Student: How does a binder cover a surface where greasy side chains lie among aspartates and exposed backbone groups, whose polar atoms need partners once water is displaced? The target is a GYD domain-containing protein from Chloroflexota, and the binder is a nanobody, numbered sequentially along its chain.

Target: MLFFLLANLTDDGLQACVENPDYFAEACDTVKVPGARLLSRYATLGQYDFVVLVEADSAQTMSRLSVVLGANAHVHVESMQAITAHLMSEREEELIRSSEPDRQRSDGPAQAAS

Starting nanobody: EVQLVESGGGVVQPGGSLRLSCAASGFTSSYYFMYWYRQAAGIERELIASILAGGHIRYVDSVKGRFTISRDNSENTMYLQMNSLRAEDTGLYYCARHEFAVSPSGSNKIYWGQGTLVTVSS

In silico complex, binder last:
Amino acid sequence: MLFFLLANLTDDGLQACVENPDYFAEACDTVKVPGARLLSRYATLGQYDFVVLVEADSAQTMSRLSVVLGANAHVHVESMQAITAHLMSEREEELIRSSEPDRQRSDGPAQAAS
Amino acid sequence: EVQLVESGGGVVQPGGSLRLSCAASGFTSSYYFMYWYRQAAGIERELIASILAGGHIRYVDSVKGRFTISRDNSENTMYLQMNSLRAEDTGLYYCARHEFAVSPSGSNKIYWGQGTLVTVSS
Repeated sequence: MLFFLLANLTDDGLQACVENPDYFAEACDTVKVPGARLLSRYATLGQYDFVVLVEADSAQTMSRLSVVLGANAHVHVESMQAITAHLMSEREEELIRSSEPDRQRSDGPAQAAS
Repeated sequence: EVQLVESGGGVVQPGGSLRLSCAASGFTSSYYFMYWYRQAAGIERELIASILAGGHIRYVDSVKGRFTISRDNSENTMYLQMNSLRAEDTGLYYCARHEFAVSPSGSNKIYWGQGTLVTVSS
């Protein structure tokens, strides 16, 4: 399962980053939570300071990672599960829809369980 | 080459105001944090104000309501407006810039200016 871990430095975390500019990167490299793998990390513009891409075996594992990383890196953490989406332009979707048989007009799923 | 240059320090009476400037040159990154530190004689350097890459601003309690950090992107310059100055505000004021590595093999770095002296005395 894929997650974005969205992090904002606490005041203590900011102080730690100033004292050690590698602080957040080292905290990410040090954290070990069975079933979770930190794939990459990003410094972002906008409402979050960092975003970490995580592969985790369950939401429970992700909750545990959030607590451990939040405590060790001095960050407030939010997480978002992500799934791969097939994104097409409106034009491409329209072309596909017009070329397909009308799936919704089958009267007969009559489950004719026949 | 990268450089941070502070200016605007001086001698001022209690209750007075000063505006510090930090001019940055040679940096190419669009993602960085900027800080103001101060150091009084015999004391460790203290973080007093910061502006994060997303524009989030933070102050320590001792300067809230009196100091204002700002940034002029067109001049690549950060400012610290200091009002209602007190004797305990005396010290050497540094700007700092936290650069983030763009590759896994790179290192994050903090760059320091040389400081500008602020003296608050009656």

Tutor: The structures and binding outcomes here are all computed, not measured. At the start, the nanobody's three CDR loops and framework Y37 meet a target helix carrying D11, L14 and V18, strand residues including L9, D49 and F50, and loops around P21 and L45. Each trial edits the running best.

Student: True or false: the Y31→W variant and the start bind about equally.

Tutor: False; the variant is predicted to bind worse. In CDR1, Y31 rests against target A43, T44 and L45 and hydrogen-bonds to the D49 backbone. Tryptophan is bulkier and lacks the hydroxyl, which may be why the variant has no reliable placement.

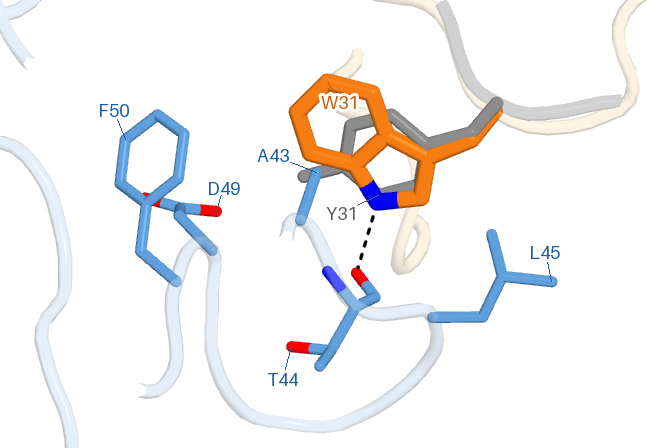
Y31→W beside target A43, T44, L45 and D49, with the old side chain gray, the new one orange and target residues blue. Only one of the repeated predictions is pictured each time, with dashes for its possible hydrogen bonds; the text follows the consensus of the predictions, so the two can differ.

Student: Does H56→R compromise binding?

Tutor: No, it is a predicted improvement and becomes the running best. Histidine at this CDR2 position touches target Q47. Arginine reaches target N8, hydrogen-bonds to the L9 backbone and forms a salt bridge with D49, so its length and charge seem to suit this polar patch.

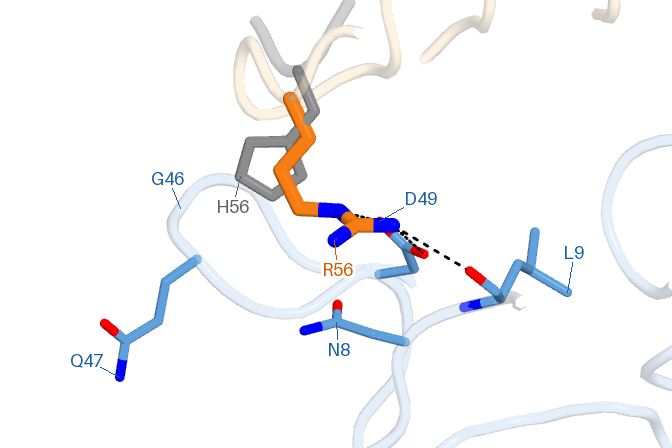
H56→R with target N8, L9, Q47 and D49.

Student: Is binding worse or better with R56→F?

Tutor: Far worse, by prediction, with no trustworthy pose. A phenyl ring offers neither a charge for target D49 nor a hydrogen-bond donor for the L9 backbone, which probably explains the loss.

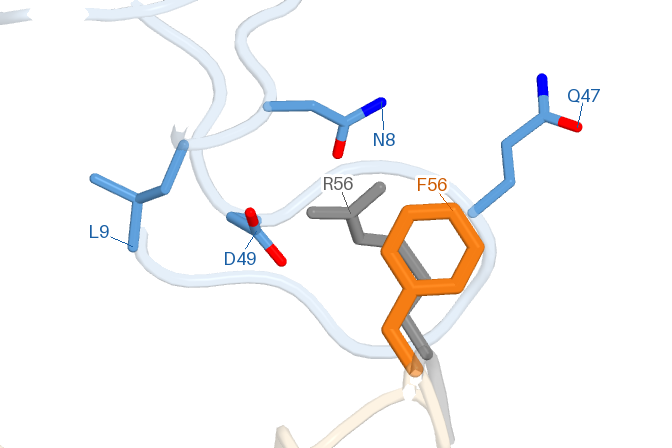
R56→F with target N8, L9 and D49.

Student: Does F33→A + Y35→M make a better, worse or equivalent binder?

Tutor: A far worse one, as modelled. These CDR1 rings cover nonpolar target residues, F33 lying on L9, and Y35 on L14 and V18. The variant cannot be placed with confidence. Lost packing is a plausible cause, but neither edit can be singled out.

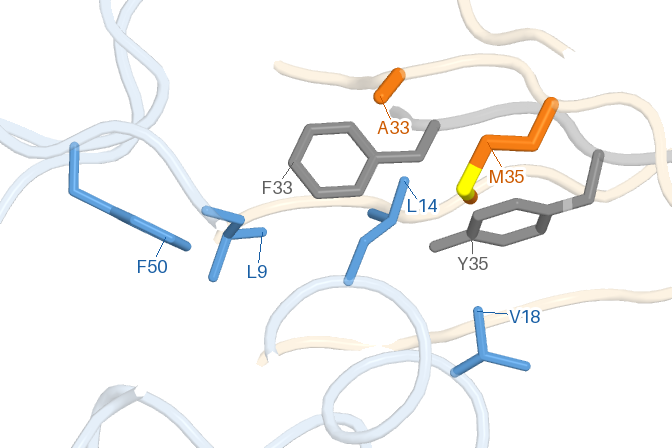
F33→A + Y35→M with target L9, L14 and V18.

Student: What is the expected outcome of H98→Y + I110→Y?

Tutor: Probably much weaker binding. In CDR3, H98 touches target C17 and P21 and hydrogen-bonds to the P21 backbone, while binder I110 lies against target V18 and P21. Two larger rings might crowd that corner, though the variant's pose is too uncertain to tell.

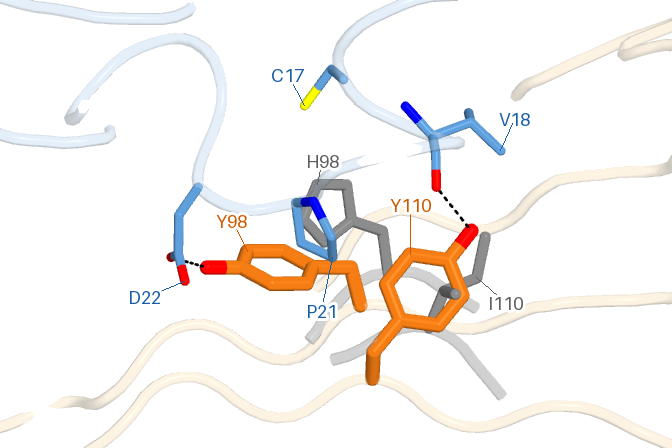
H98→Y + I110→Y with target C17, V18 and P21.

Student: True or false: F100→Y binds about as well as the running best.

Tutor: False; predicted binding is far worse. F100 in CDR3 meets target F50, ring against ring. Tyrosine adds only a hydroxyl, but burying one without room or a partner is costly. That remains an inference, as no dependable complex emerges.

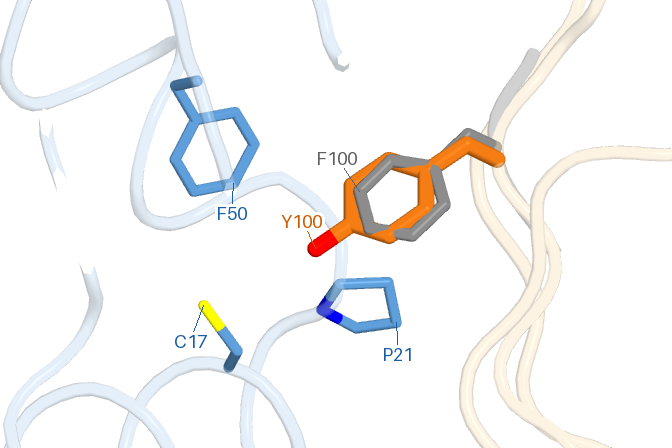
F100→Y with target C17, P21 and F50.

Student: Does S30→D + L52→T compromise binding?

Tutor: No, computed binding improves, and both edits carry forward. Position 30 in CDR1 grazes target L45 before and after. In CDR2, L52 leans on target L14, whereas threonine just brushes D49. Binder F33 gains packing against target L14 and D49, and binder R56 gains a hydrogen bond to target N8, although framework L47 leaves L14. A smaller residue at 52 may let its neighbours settle, but the credit belongs to the pair.

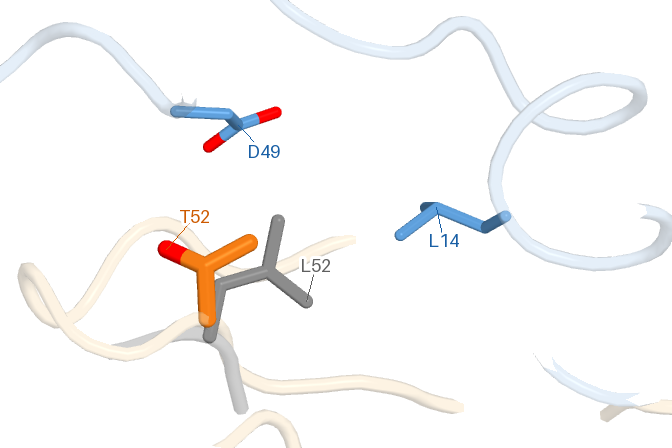
L52→T with target L14 and D49.

Student: Is binding worse or better with N108→V?

Tutor: Far worse in the prediction. N108 in CDR3 hydrogen-bonds to target D22 and the P21 backbone. Valine still touches P21 but makes neither bond, and binder F33 and Y35 lose contact with target F50 and L14, respectively. The damage appears to spread beyond the edited residue.

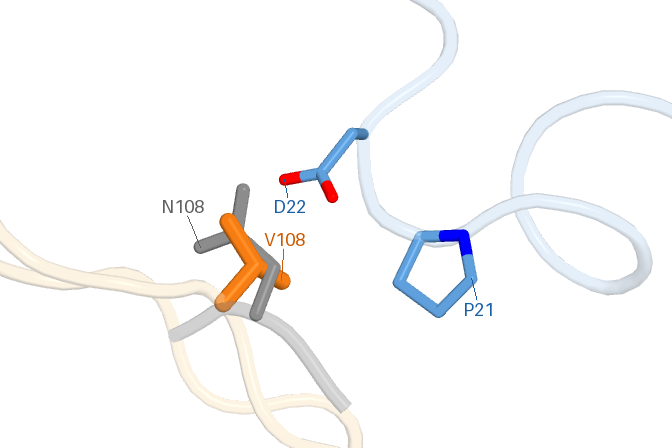
N108→V with target P21 and D22.

Student: What should I expect from R56→N?

Tutor: Greatly diminished binding is expected. Asparagine hydrogen-bonds to the backbone of target G46 and Q47, giving up arginine's contacts with N8, L9 and D49. Binder R58 picks up the L9 backbone, while binder Y31 loses target A43. Polarity apparently cannot replace reach and charge.

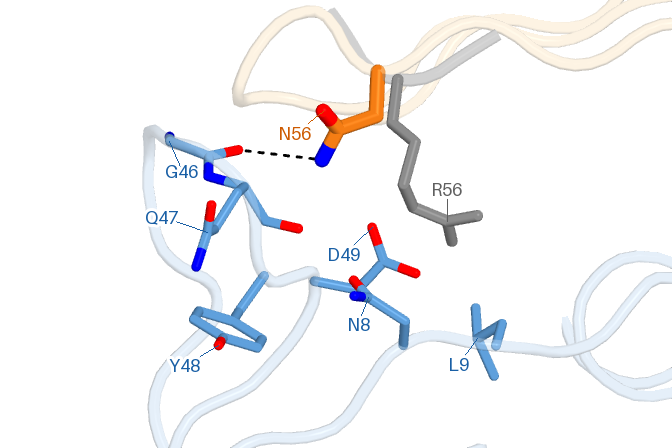
R56→N with target N8, L9, G46, Q47 and D49.

Student: True or false: Y35→L + N108→I leaves binding about the same.

Tutor: False; it is modelled as far worse, without a credible pose. The edits remove the ring covering target L14 and V18 and the amide bonding to target P21 and D22. Either loss could matter.

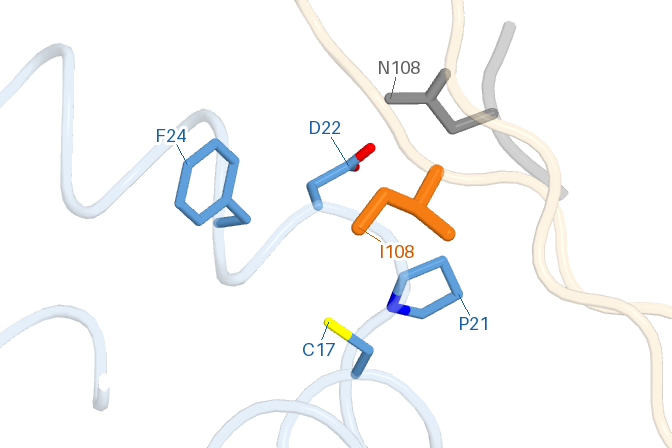
N108→I with target C17, P21, D22 and F24.

Student: Does T52→L + R58→A compromise binding?

Tutor: Yes, severely, according to the prediction. In CDR2, alanine gives up R58's salt bridge with target D11 and its packing against L14, while leucine restores bulk where T52 skims target D49. With no reliable structure and both changed together, their shares are unclear.

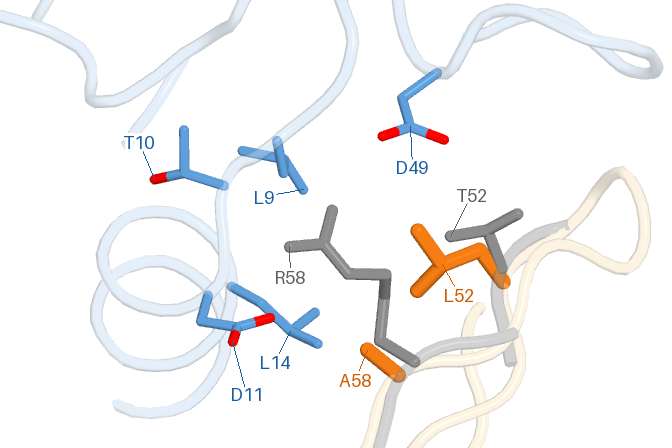
T52→L + R58→A with target D11, L14 and D49.

Student: Is binding worse or better with Y35→N + R56→H?

Tutor: Far worse, as computed, and the placement is uncertain. Histidine already ranks below arginine at 56, where target D49 offers a salt bridge. A small, polar asparagine at 35 probably also covers target L14 and V18 poorly.

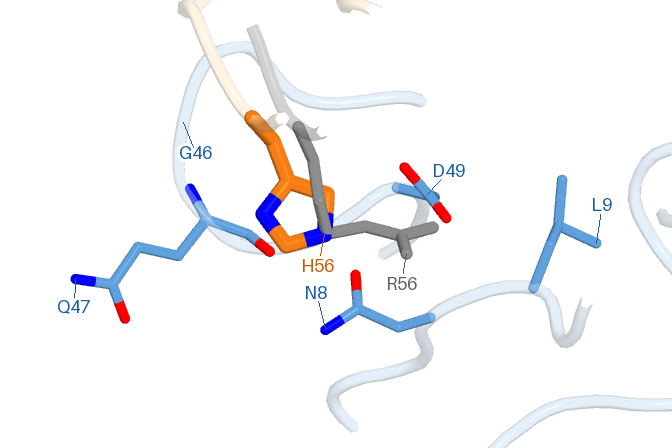
R56→H with target N8, L9, Q47 and D49.

Student: How does N108→S rate: better, worse or equivalent?

Tutor: It is predicted to be far worse. Serine keeps hydrogen bonds to target P21 and D22, so the local contacts do not explain this. Binder R58 even gains contacts with target L9 and T10. As with valine, though, binder F33 loses target F50 and binder Y35 loses target L14, hinting that asparagine helps seat the wider interface.

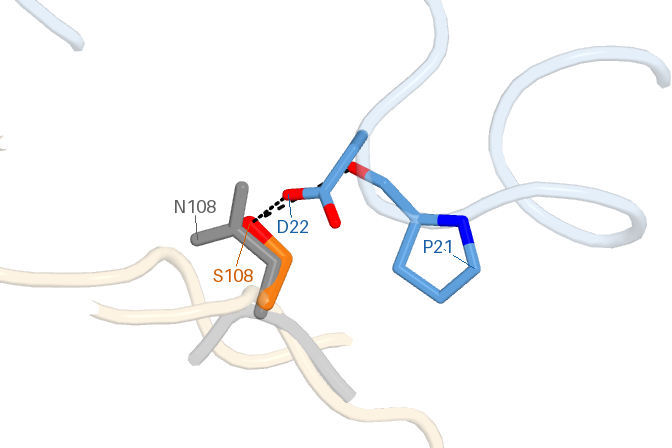
N108→S with target P21 and D22.

Student: What is the expected outcome of R58→L?

Tutor: Probably improved binding, and this becomes the running best. The salt bridge with target D11 disappears, and leucine sits against both D11 and L14. A salt bridge must repay the cost of pulling two charges away from water, so this one may contribute little overall.

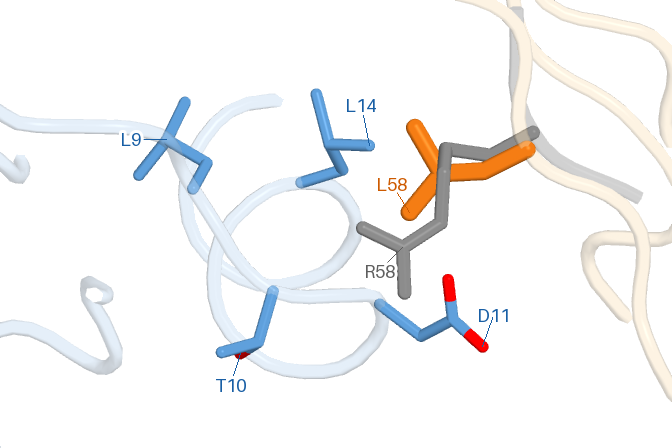
R58→L with target D11 and L14.

Student: True or false: L58→H and the running best bind about equally.

Tutor: True, as predicted, so leucine stays. Histidine keeps the contacts with target D11 and L14 and adds a hydrogen bond to D11, which perhaps only replaces one made with water.

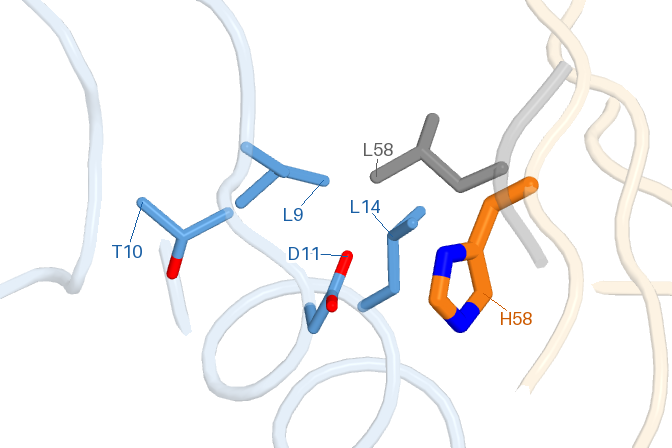
L58→H with target D11 and L14.

Student: Does S50→V + F100→M compromise binding?

Tutor: Yes, modelled binding falls sharply, and the pose shifts. In CDR2, S50 only grazes target L14, while valine meets V18. Methionine at 100 touches target F24, A25, R41 and Y42 as well as F50. Other contacts appear too, but binder Y31 loses target A43, and binder F33 loses target L14 and D49. The new contacts seem not to repay the disturbed CDR1 packing, whichever edit drives the shift.

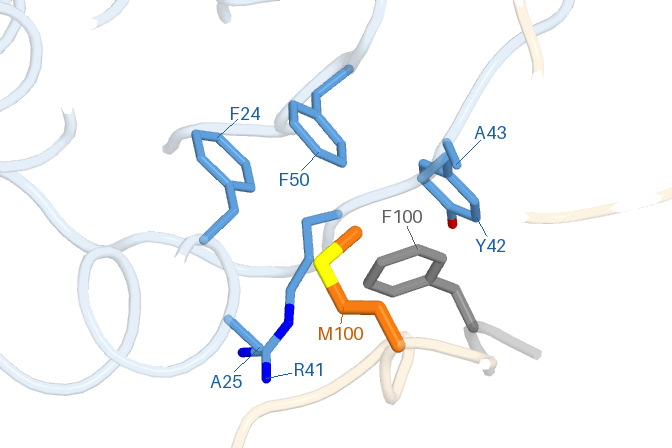
F100→M with target F24, A25, R41, Y42 and F50, the old binder laid onto the new pose.

Student: Is binding worse or better with T52→I?

Tutor: The prediction is far worse. Threonine lightly touches target L14 and D49. Isoleucine presses against L14, while binder F33 loses target D49 and binder R56 loses its hydrogen bond to target N8. Both contacts arrive with the pair of edits that introduces threonine, which suggests that a larger, greasy residue here hinders its neighbours.

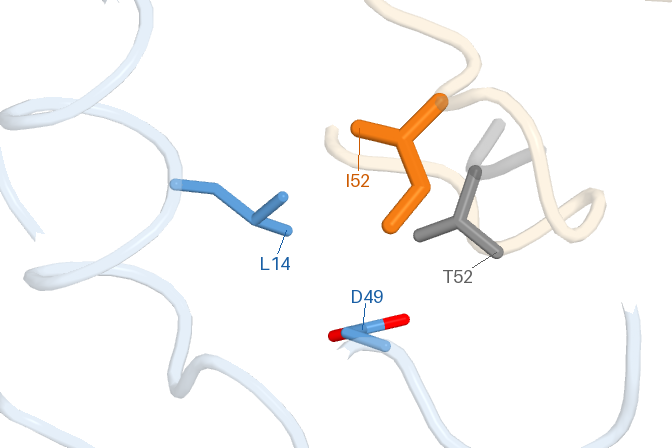
T52→I with target L14 and D49.

Student: Is F33→T + R56→L a better, worse or equivalent binder?

Tutor: A far worse one by computation, with no convincing pose. Binder F33 spans target L9, L14, D49 and F50, which threonine is probably too small to do. Leucine cannot reproduce R56's polar bonds to target N8, L9 and D49. Both losses may contribute.

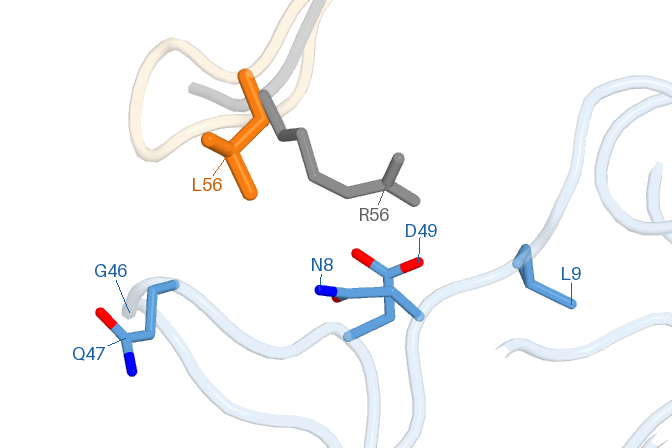
R56→L with target N8, L9 and D49, the variant laid onto the earlier design's pose.

Student: What should I expect from L58→S + H98→Y?

Tutor: Improved binding is expected, and both edits are kept. Serine trades leucine's packing for a hydrogen bond to target D11. Tyrosine retains histidine's contacts with target C17 and P21, including the backbone bond. Binder Y35 gains a bond to the target's L14 backbone and binder F100 reaches target A43, while binder F33 and I110 lose target F50 and P21, respectively. Neither edit is isolated, but tyrosine can evidently fit at 98. Its poor showing with I110→Y may reflect that partner edit or the different background.

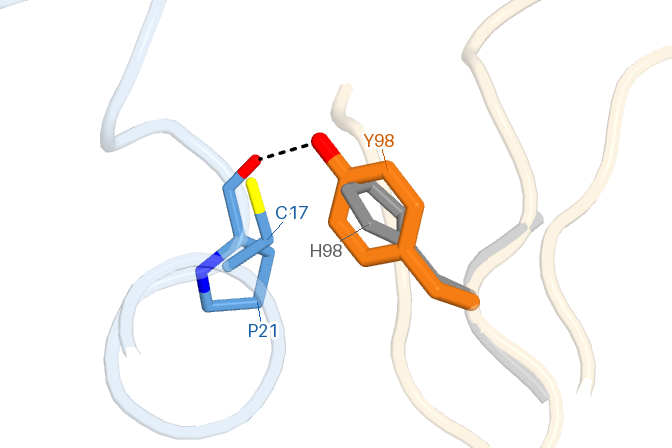
H98→Y with target C17 and P21.

Student: Which design is best overall?

Tutor: That one, which differs from the start by S30→D + L52→T + H56→R + R58→S + H98→Y. It is predicted to bind far better than the start, with a confidently modelled interface.

Final nanobody: EVQLVESGGGVVQPGGSLRLSCAASGFTSDYYFMYWYRQAAGIERELIASITAGGRISYVDSVKGRFTISRDNSENTMYLQMNSLRAEDTGLYYCARYEFAVSPSGSNKIYWGQGTLVTVSS

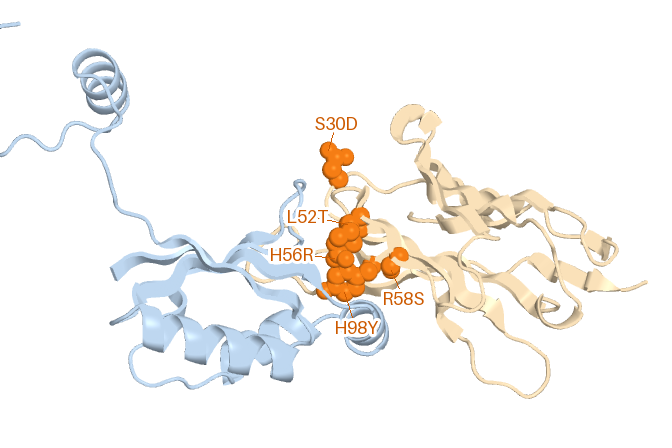
The whole final complex, with the target pale blue, the binder pale orange and side chains that differ from the start as orange spheres.

Student: So what does this target want from a binder?

Tutor: The predictions favor aromatic cover for its nonpolar patches: binder Y31 on target A43 to L45, F33 on target L9 and L14, Y35 on target L14 and V18, and F100 on target F50. Binder Y37, I110 and W112 gather around target V18. The favored polar anchors are arginine at 56, reaching target N8, L9 and D49, and asparagine at 108, bonding to target P21 and D22. At 98, histidine or tyrosine supplies a ring that also bonds to the target backbone.

They also favor a modest threonine at 52. Position 58 is more permissive and needs no positive charge, with leucine, histidine or, alongside Y98, serine all serving. They argue against bulky aliphatic residues at 52, uncharged replacements for R56, stripping out the CDR1 rings, tryptophan at 31, and even seemingly mild edits such as F100→Y and N108→S.